The target is an acyl carrier protein from Streptomycetaceae, possibly one domain of a longer chain. The binder is a nanobody of 124 residues, and both chains are numbered sequentially.

Target: MSSMHERFAAILVEKFGLGADEISPTSTLEDLEMDSLALVELVVSVQKEFGVVIDDSELPGDATVADVIALIGARQQEAA

Starting nanobody: QVQLVESGGGLVQAGDSLRLACAASGITSSDYSMGWFRQAPGKEREYIARIRWDGGRTYYADSVKGRYTISRDNAKNTAYLQMNSLKPEDTANYYCAADVRYYYSSGYSWTTYWGQGTQVTVSS

Computed backbone of the complex, before any changes:
């Protein structure tokens, strides 16, 4: 349906100045240099964009972009 | 079609080194990256290392920093994983992966391709 990857990547591009080509499914949050403050801001943006609540503690540095998108999708299904 | 073939696995003793290779074929996009994951029996898949196509950025899991080095040969579309100071805990099936970006008129998508894996066994 809609590309969750594109929507999630847009947050990273707009809020954190990353290039879309850096944001691929096996990229990790550590690879993208997401520190603890960035993660707090990210979860706020995820809530605004996807309507789900995720704690920054659920986003370890070794989580991949694909892992985060899967978590968002699972939370959306739970809220539906 | 994209195909990834791992090689270089085997049985070694603790303290030894091994070099894994992942040869990619069928990639026509310049927008991809290659990485390594591993999985031991009964455990979840573990991220190890990643290198972007542009050759500059490398990434490592904390569990292997200082012991493993990822590199690539762009002419051969091959990524390498040099594993030094191997420990019995490094025993696993090692998989390479490639994230390849495809563009469409309505946007873009990524596709992840996986190799079949190569076994690394480290005896004490």
């Amino acid at each position: 349906m809609s590309s969750m990857h594109e929507r999630f990547a847009a947050i990273l591009v707009e809020k954190f100045g990353l290039g879309a080509d850096e944001i691929s499914p096996t990229s990790t949050l550590e690879d993208l240099e997401m520190d603890s403050l960035a993660l707090v801001e990210l979860v706020v943006s995820v809530q605004k964009e996807f309507g789900v609540v995720i704690d920054d503690s659920e986003l370890p540095g070794d989580a991949t972009v694909a892992d985060v998108i899967a978590l968002i999708g699972a939370r959306q299904q739970e809220a539906a | 079609q994209v195909q990834l073939v791992e090689s270089g696995g085997g049985l070694v003793q603790a303290g030894d080194s091994l070099r894994l290779a992942c040869a990619a074929s069928g990639i026509t996009s310049s927008d991809y990256s290659m990485g390594w994951f591993r999985q031991a029996p009964g455990k979840e898949r573990e991220y190890i290392a990643r290198i972007r196509w542009d050759g500059g950025r490398t990434y490592y899991a904390d569990s292997v920093k200082g012991r493993y080095t990822i590199s690539r040969d762009n002419a051969k579309n091959t990524a390498y994983l040099q594993m030094n100071s191997l420990k019995p805990e490094d025993t696993a099936n090692y998989y390479c992966a490639a994230d390849v970006r495809y563009y469409y008129s309505s946007g873009y998508s990524w596709t992840t391709y996986w190799g079949q894996g190569t076994q690394v066994t480290v005896s004490s």

The site centers on the target's loop from I23 to T28, flanked by acidic D21, E22, E30 and D31, with helical H5 and E6 alongside. All structures here are modelled, and the binding outcomes drawn from them are predictions rather than measurements.

## Design 1

Q: In the binder's CDR3, D99 hydrogen-bonds to target S24 and T26, while W110 packs across target H5, D21 and I23 to P25. Binder D31 has no steady contact. What do D31->T, D99->R and W110->Y do together?

A: Predicted affinity falls, and the complex cannot be modelled reliably. Two well-connected residues change at once, so either could be responsible.

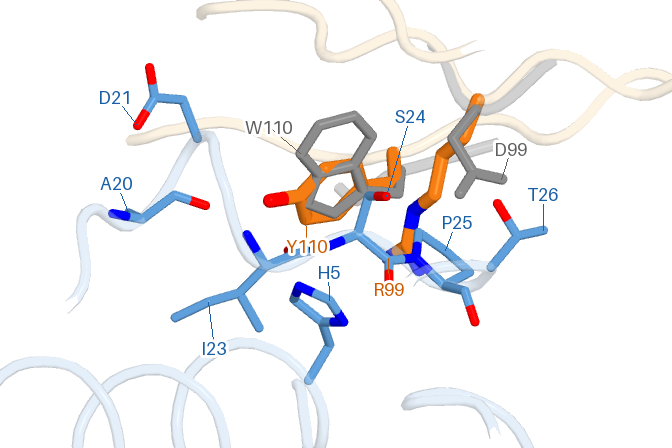
W110->Y and D99->R are overlaid on the starting pose near target H5 and S24 to T26, with old side chains gray, new ones orange and target residues blue. These views use one predicted model apiece and draw its polar contacts as dashes; a bond that most other predictions lack is treated as absent in the text.

## Design 2

Q: T112 in CDR3 only grazes target P25 and T26. How does T112->V fare?

A: Predicted affinity is lower, with the binder's placement uncertain. Valine keeps threonine's shape but lacks its hydroxyl, which may matter here.

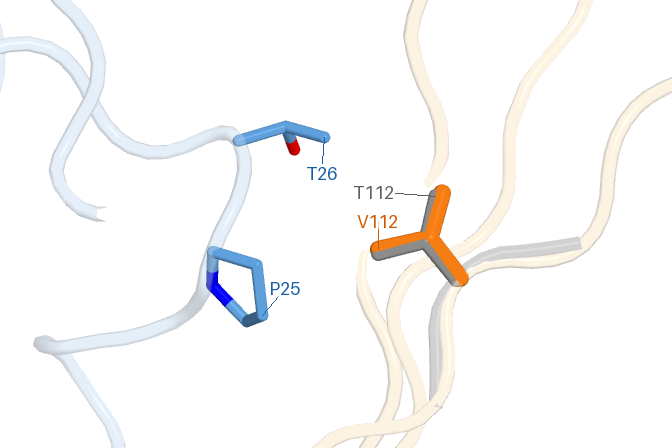
T112->V is overlaid on the starting pose beside target P25 and T26.

## Design 3

Q: D99 bonds to the target loop, T112 brushes it, and G107 in CDR3 grazes target E6. What about D99->L, G107->N and T112->S?

A: The predicted effect is negative, and no reliable pose emerges. Leucine cannot reproduce aspartate's side-chain hydrogen bonds, though the other mutations may contribute.

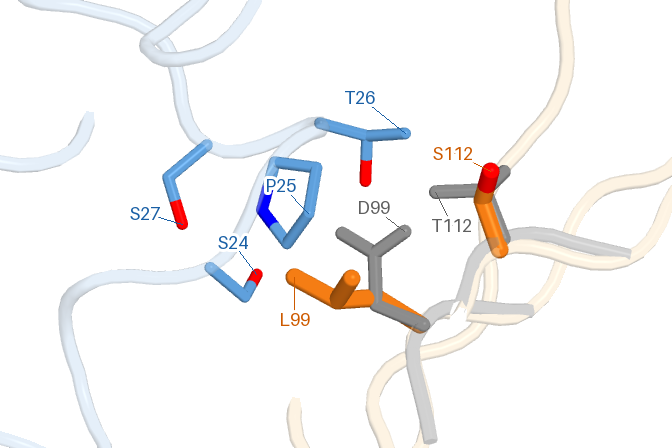
D99->L and T112->S are overlaid on the starting pose near target S24 to S27.

## Design 4

Q: S33 in CDR1 lightly touches target S24. What happens with S33->Y?

A: This is expected to be a weaker binder, and its position on the target is unresolved. The ring may be too bulky beside the loop.

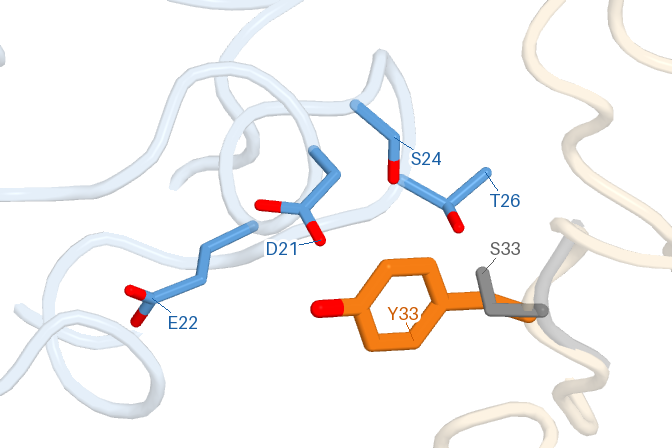
S33->Y is overlaid on the starting pose near target D21, E22, S24 and T26.

## Design 5

Q: Besides packing broadly, W110 hydrogen-bonds to target H5 and the backbone of I23. What does W110->H do?

A: It is predicted to be harmful, leaving no dependable pose. Histidine can hydrogen-bond, but its smaller ring probably covers too little of this surface.

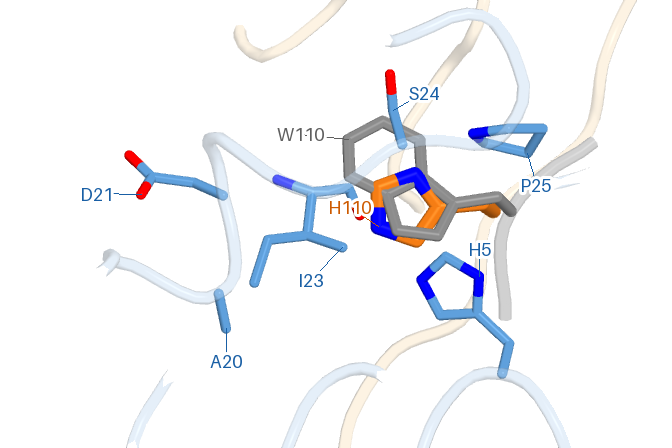
W110->H is overlaid on the starting pose near target H5 and I23 to P25.

## Design 6

Q: S30 in CDR1 has no steady target contact. What follows from S30->D?

A: Predicted affinity falls, and the pose is uncertain. Contacts offer no explanation, though added negative charge may suit an acidic target poorly.

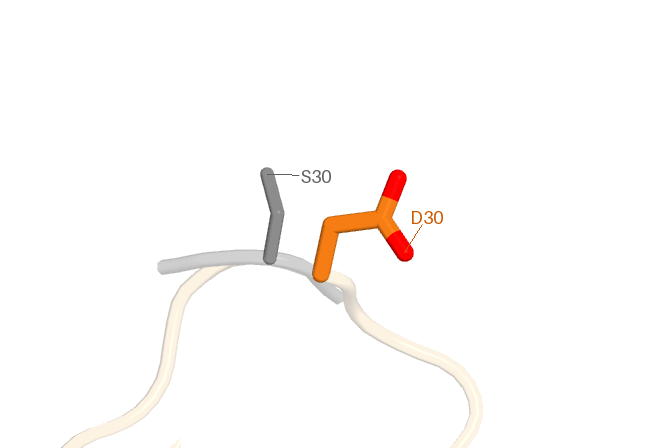
S30->D is shown with no target residue close enough to draw.

## Design 7

Q: D99 and W110 both grip the target loop, and T112 sits at its edge. How do D99->N, W110->L and T112->L fare?

A: Predicted affinity is lower, without a trustworthy pose. Losing the indole ring is a plausible cause, but asparagine at 99 cannot be judged separately.

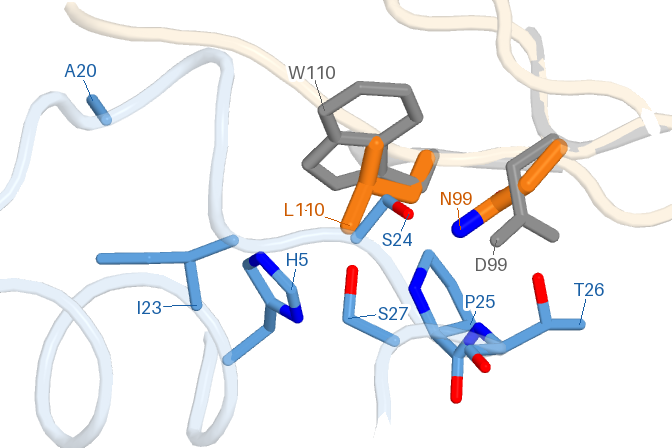
W110->L and D99->N are overlaid on the starting pose near target H5 and I23 to S27.

## Design 8

Q: R52 in CDR2 forms salt bridges with target D21 and E22, while nearby D54 and CDR3's A97 have no steady contacts. What do R52->Q, D54->N and A97->N do?

A: Predicted affinity rises, and this becomes the current lead, carrying all three mutations forward. Q52 hydrogen-bonds to the backbone of target D21 and packs against E22, and N97 gains a hydrogen bond to target T26. N54 makes no steady contact but removes a negative charge. The new bonds may outweigh the lost salt bridges, though no single mutation can be credited.

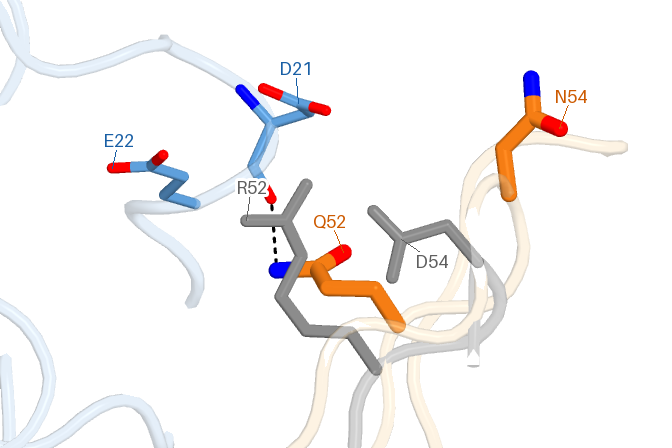
R52->Q and D54->N are shown beside target D21 and E22.

## Design 9

Q: In the current lead, Y108 of CDR3 packs against target E6, and D99 and T112 keep their loop contacts. What about D99->R, Y108->R and T112->S?

A: Predicted affinity falls sharply, and the binder cannot be placed reliably. Positive charge might seem to suit this target, but the arginines probably replace the original bonding and packing poorly.

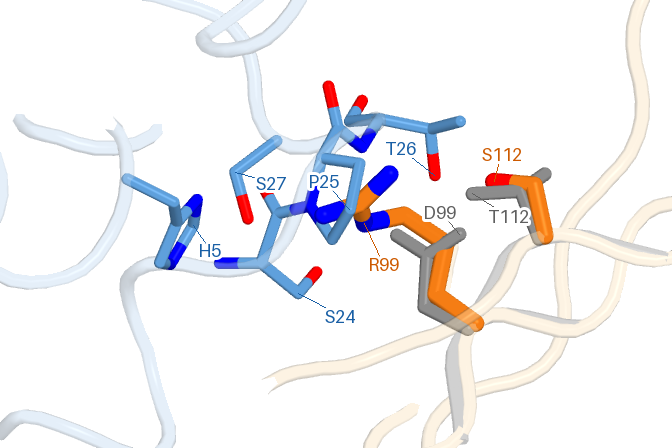
D99->R and T112->S are overlaid on the current lead's pose near target H5 and S24 to S27.

## Design 10

Q: Q52 contacts target D21 and E22, D99 holds the target loop, and Y104 in CDR3 has no steady partner. What follows from Q52->R, D99->G and Y104->D?

A: The predicted effect is strongly negative, with no credible pose. Glycine removes the bonding side chain at 99, a likely cost, although the other two mutations cloud the picture.

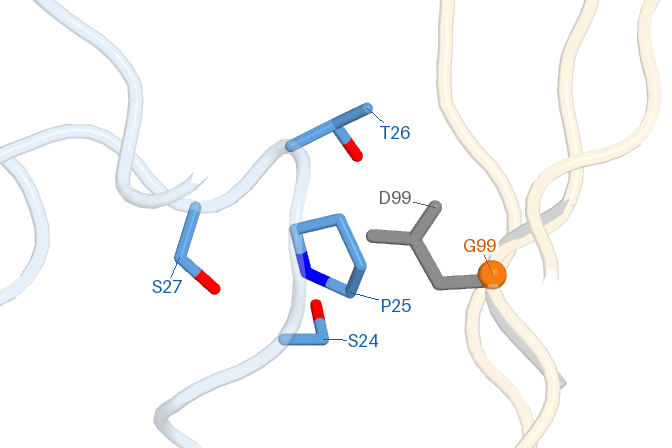
D99->G is overlaid on the current lead's pose near target S24 to S27.

## Design 11

Q: Y108 lies against the acidic target residue E6. What does Y108->K do alone?

A: This is expected to be a much weaker binder, and its pose is in doubt. The ring's packing apparently matters more than a possible salt bridge.

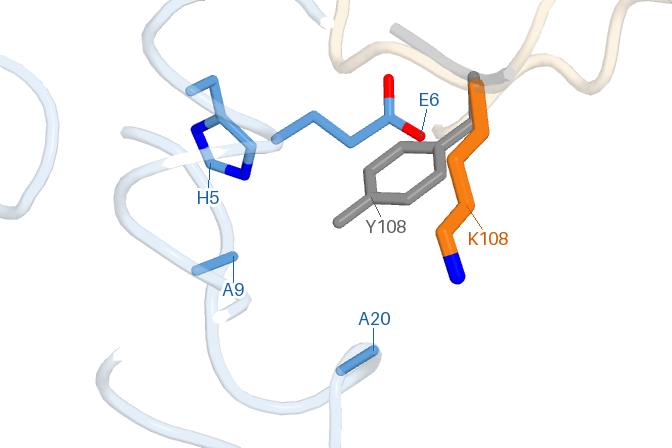
Y108->K is overlaid on the current lead's pose near target H5, E6 and A9.

## Design 12

Q: R101 in CDR3 only brushes target A20 and D21. How does R101->F fare?

A: Predicted affinity is far lower, and no pose can be trusted. A positive charge near target D21 may help even without close contact.

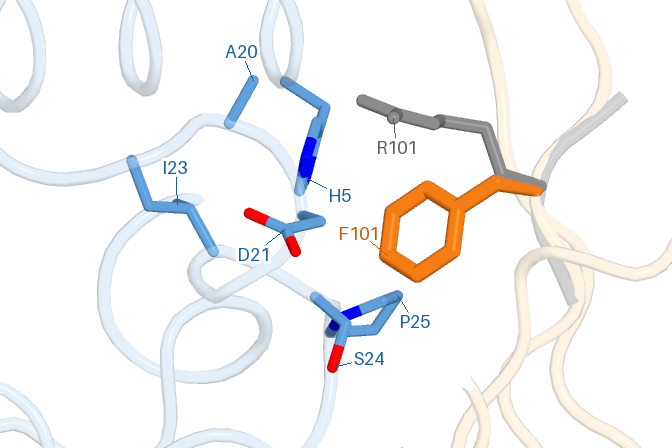
R101->F is overlaid on the current lead's pose near target A20 and D21.

## Design 13

Q: G107 just reaches target E6. What happens with G107->V?

A: The mutation is predicted to be harmful. V107 makes no steady contact, and neighboring Y108 loses its packing on target E6. Branched valine may disturb a CDR3 shape that glycine permits.

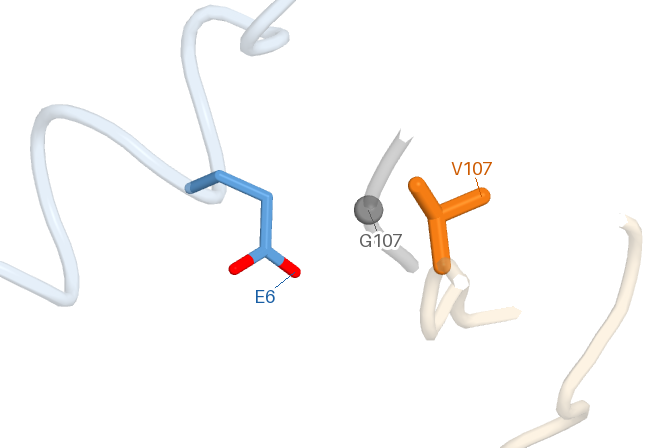
G107->V is shown beside target E6.

## Design 14

Q: R57 in CDR2 forms a salt bridge with target E22. What does R57->K do?

A: Predicted affinity rises greatly, and the current lead now includes K57. The lysine only grazes target E22, but binder R101 gains a salt bridge with target D21. The binder may settle differently to allow that pairing, since the contact at 57 does not itself explain the gain.

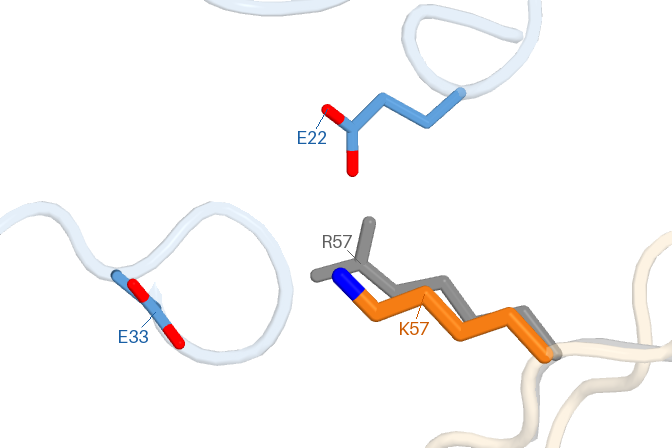
R57->K is shown near target E22 and E33.

## Design 15

Q: Y59 in CDR2 hydrogen-bonds to target E22 and packs against target D31. What about Y59->G?

A: Predicted affinity is much lower. G59 scarcely reaches target D31, and R101 loses its salt bridge. Binder F37, R50 and W110 gain contacts with target T64, S24 and D21 respectively, suggesting a shift once the tyrosine's support is gone.

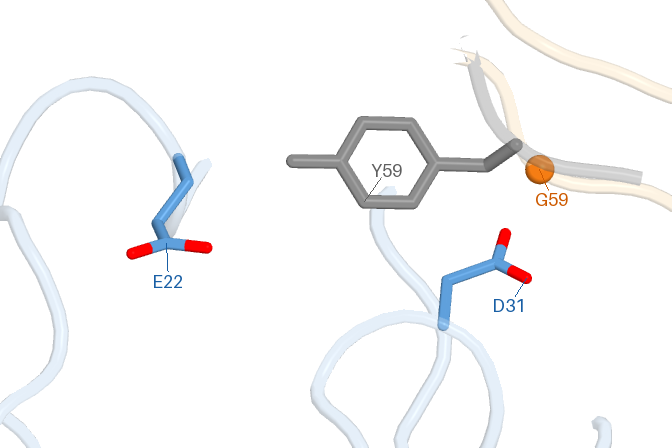
Y59->G is shown beside target E22 and D31.

## Design 16

Q: Y104 has no steady contact, G107 skims target E6, and Y108 packs against it. What do Y104->E, G107->K and Y108->Q do?

A: The predicted effect is strongly negative. E104 finds no partner, K107 grazes target M1 and E6, and Q108 keeps only slight contact with E6. Binder W53 and R101 both lose their hold on target D21, so the disturbance seems to spread across the interface.

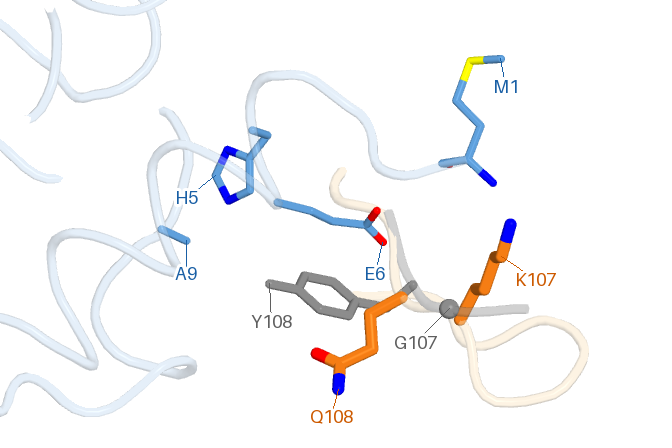
Y108->Q and G107->K are shown near target M1, H5, E6 and A9.

## Design 17

Q: In the current lead, N54 hydrogen-bonds to target D21, N97 to target T26, and W110 to target H5 and the I23 backbone. How do N54->Y, N97->G and W110->Y fare?

A: This is expected to be a far weaker binder, with no dependable placement. Three hydrogen-bonding side chains are replaced together, and the cost may be shared.

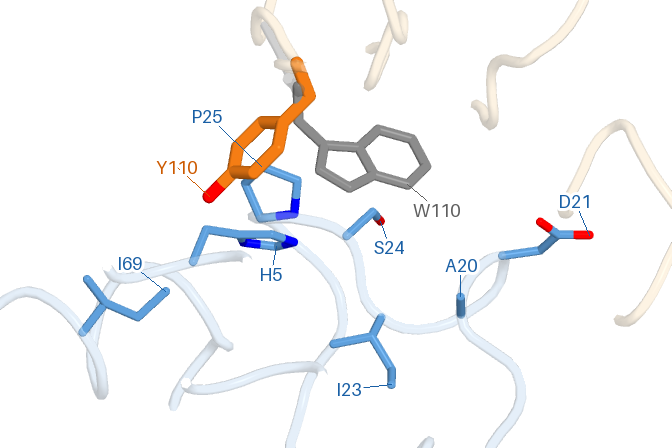
W110->Y is overlaid on the current lead's pose near target H5 and I23 to P25.

## What the target wants

The best overall is design 14, carrying R52->Q, D54->N, A97->N and R57->K. Its interface is confidently modelled, and its predicted affinity is far higher than the start's.

Final nanobody: QVQLVESGGGLVQAGDSLRLACAASGITSSDYSMGWFRQAPGKEREYIARIQWNGGKTYYADSVKGRYTISRDNAKNTAYLQMNSLKPEDTANYYCNADVRYYYSSGYSWTTYWGQGTQVTVSS

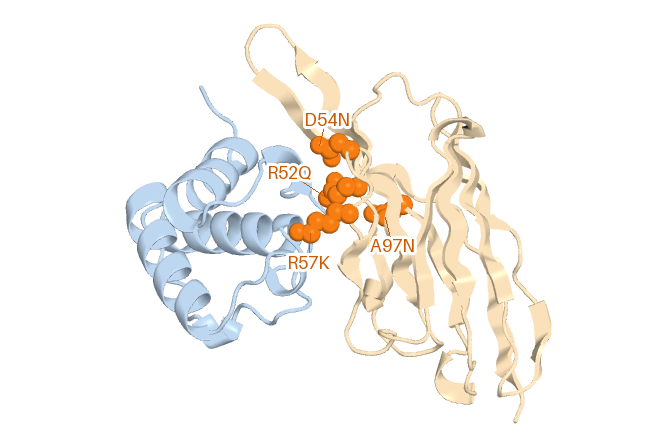
The final complex shows the target in pale blue and the binder in pale orange, with side chains that differ from the start as orange spheres.

The predictions favor hydrogen-bonding side chains around target S24 and T26, supplied by binder D99, N97 and R50. Every design that replaces D99 has lower predicted affinity, though none changes it alone. They also favor aromatic rings: W110 over target H5, S24 and P25, Y108 against target E6, and Y59 between target E22 and D31. Framework F37 and Y47 add packing on target T26 and T28, but are never varied.

Around the target's acidic D21 and E22, the predictions favor a positive charge at binder 101, lysine over arginine at 57, and the neutral pair Q52 and N54, introduced together with N97. They disfavor giving up the rings at 59, 108 and 110, adding bulk at 33 or 107, valine at 112, and aspartate at 30. On this acidic surface, where a positive charge sits appears to matter more than how many there are.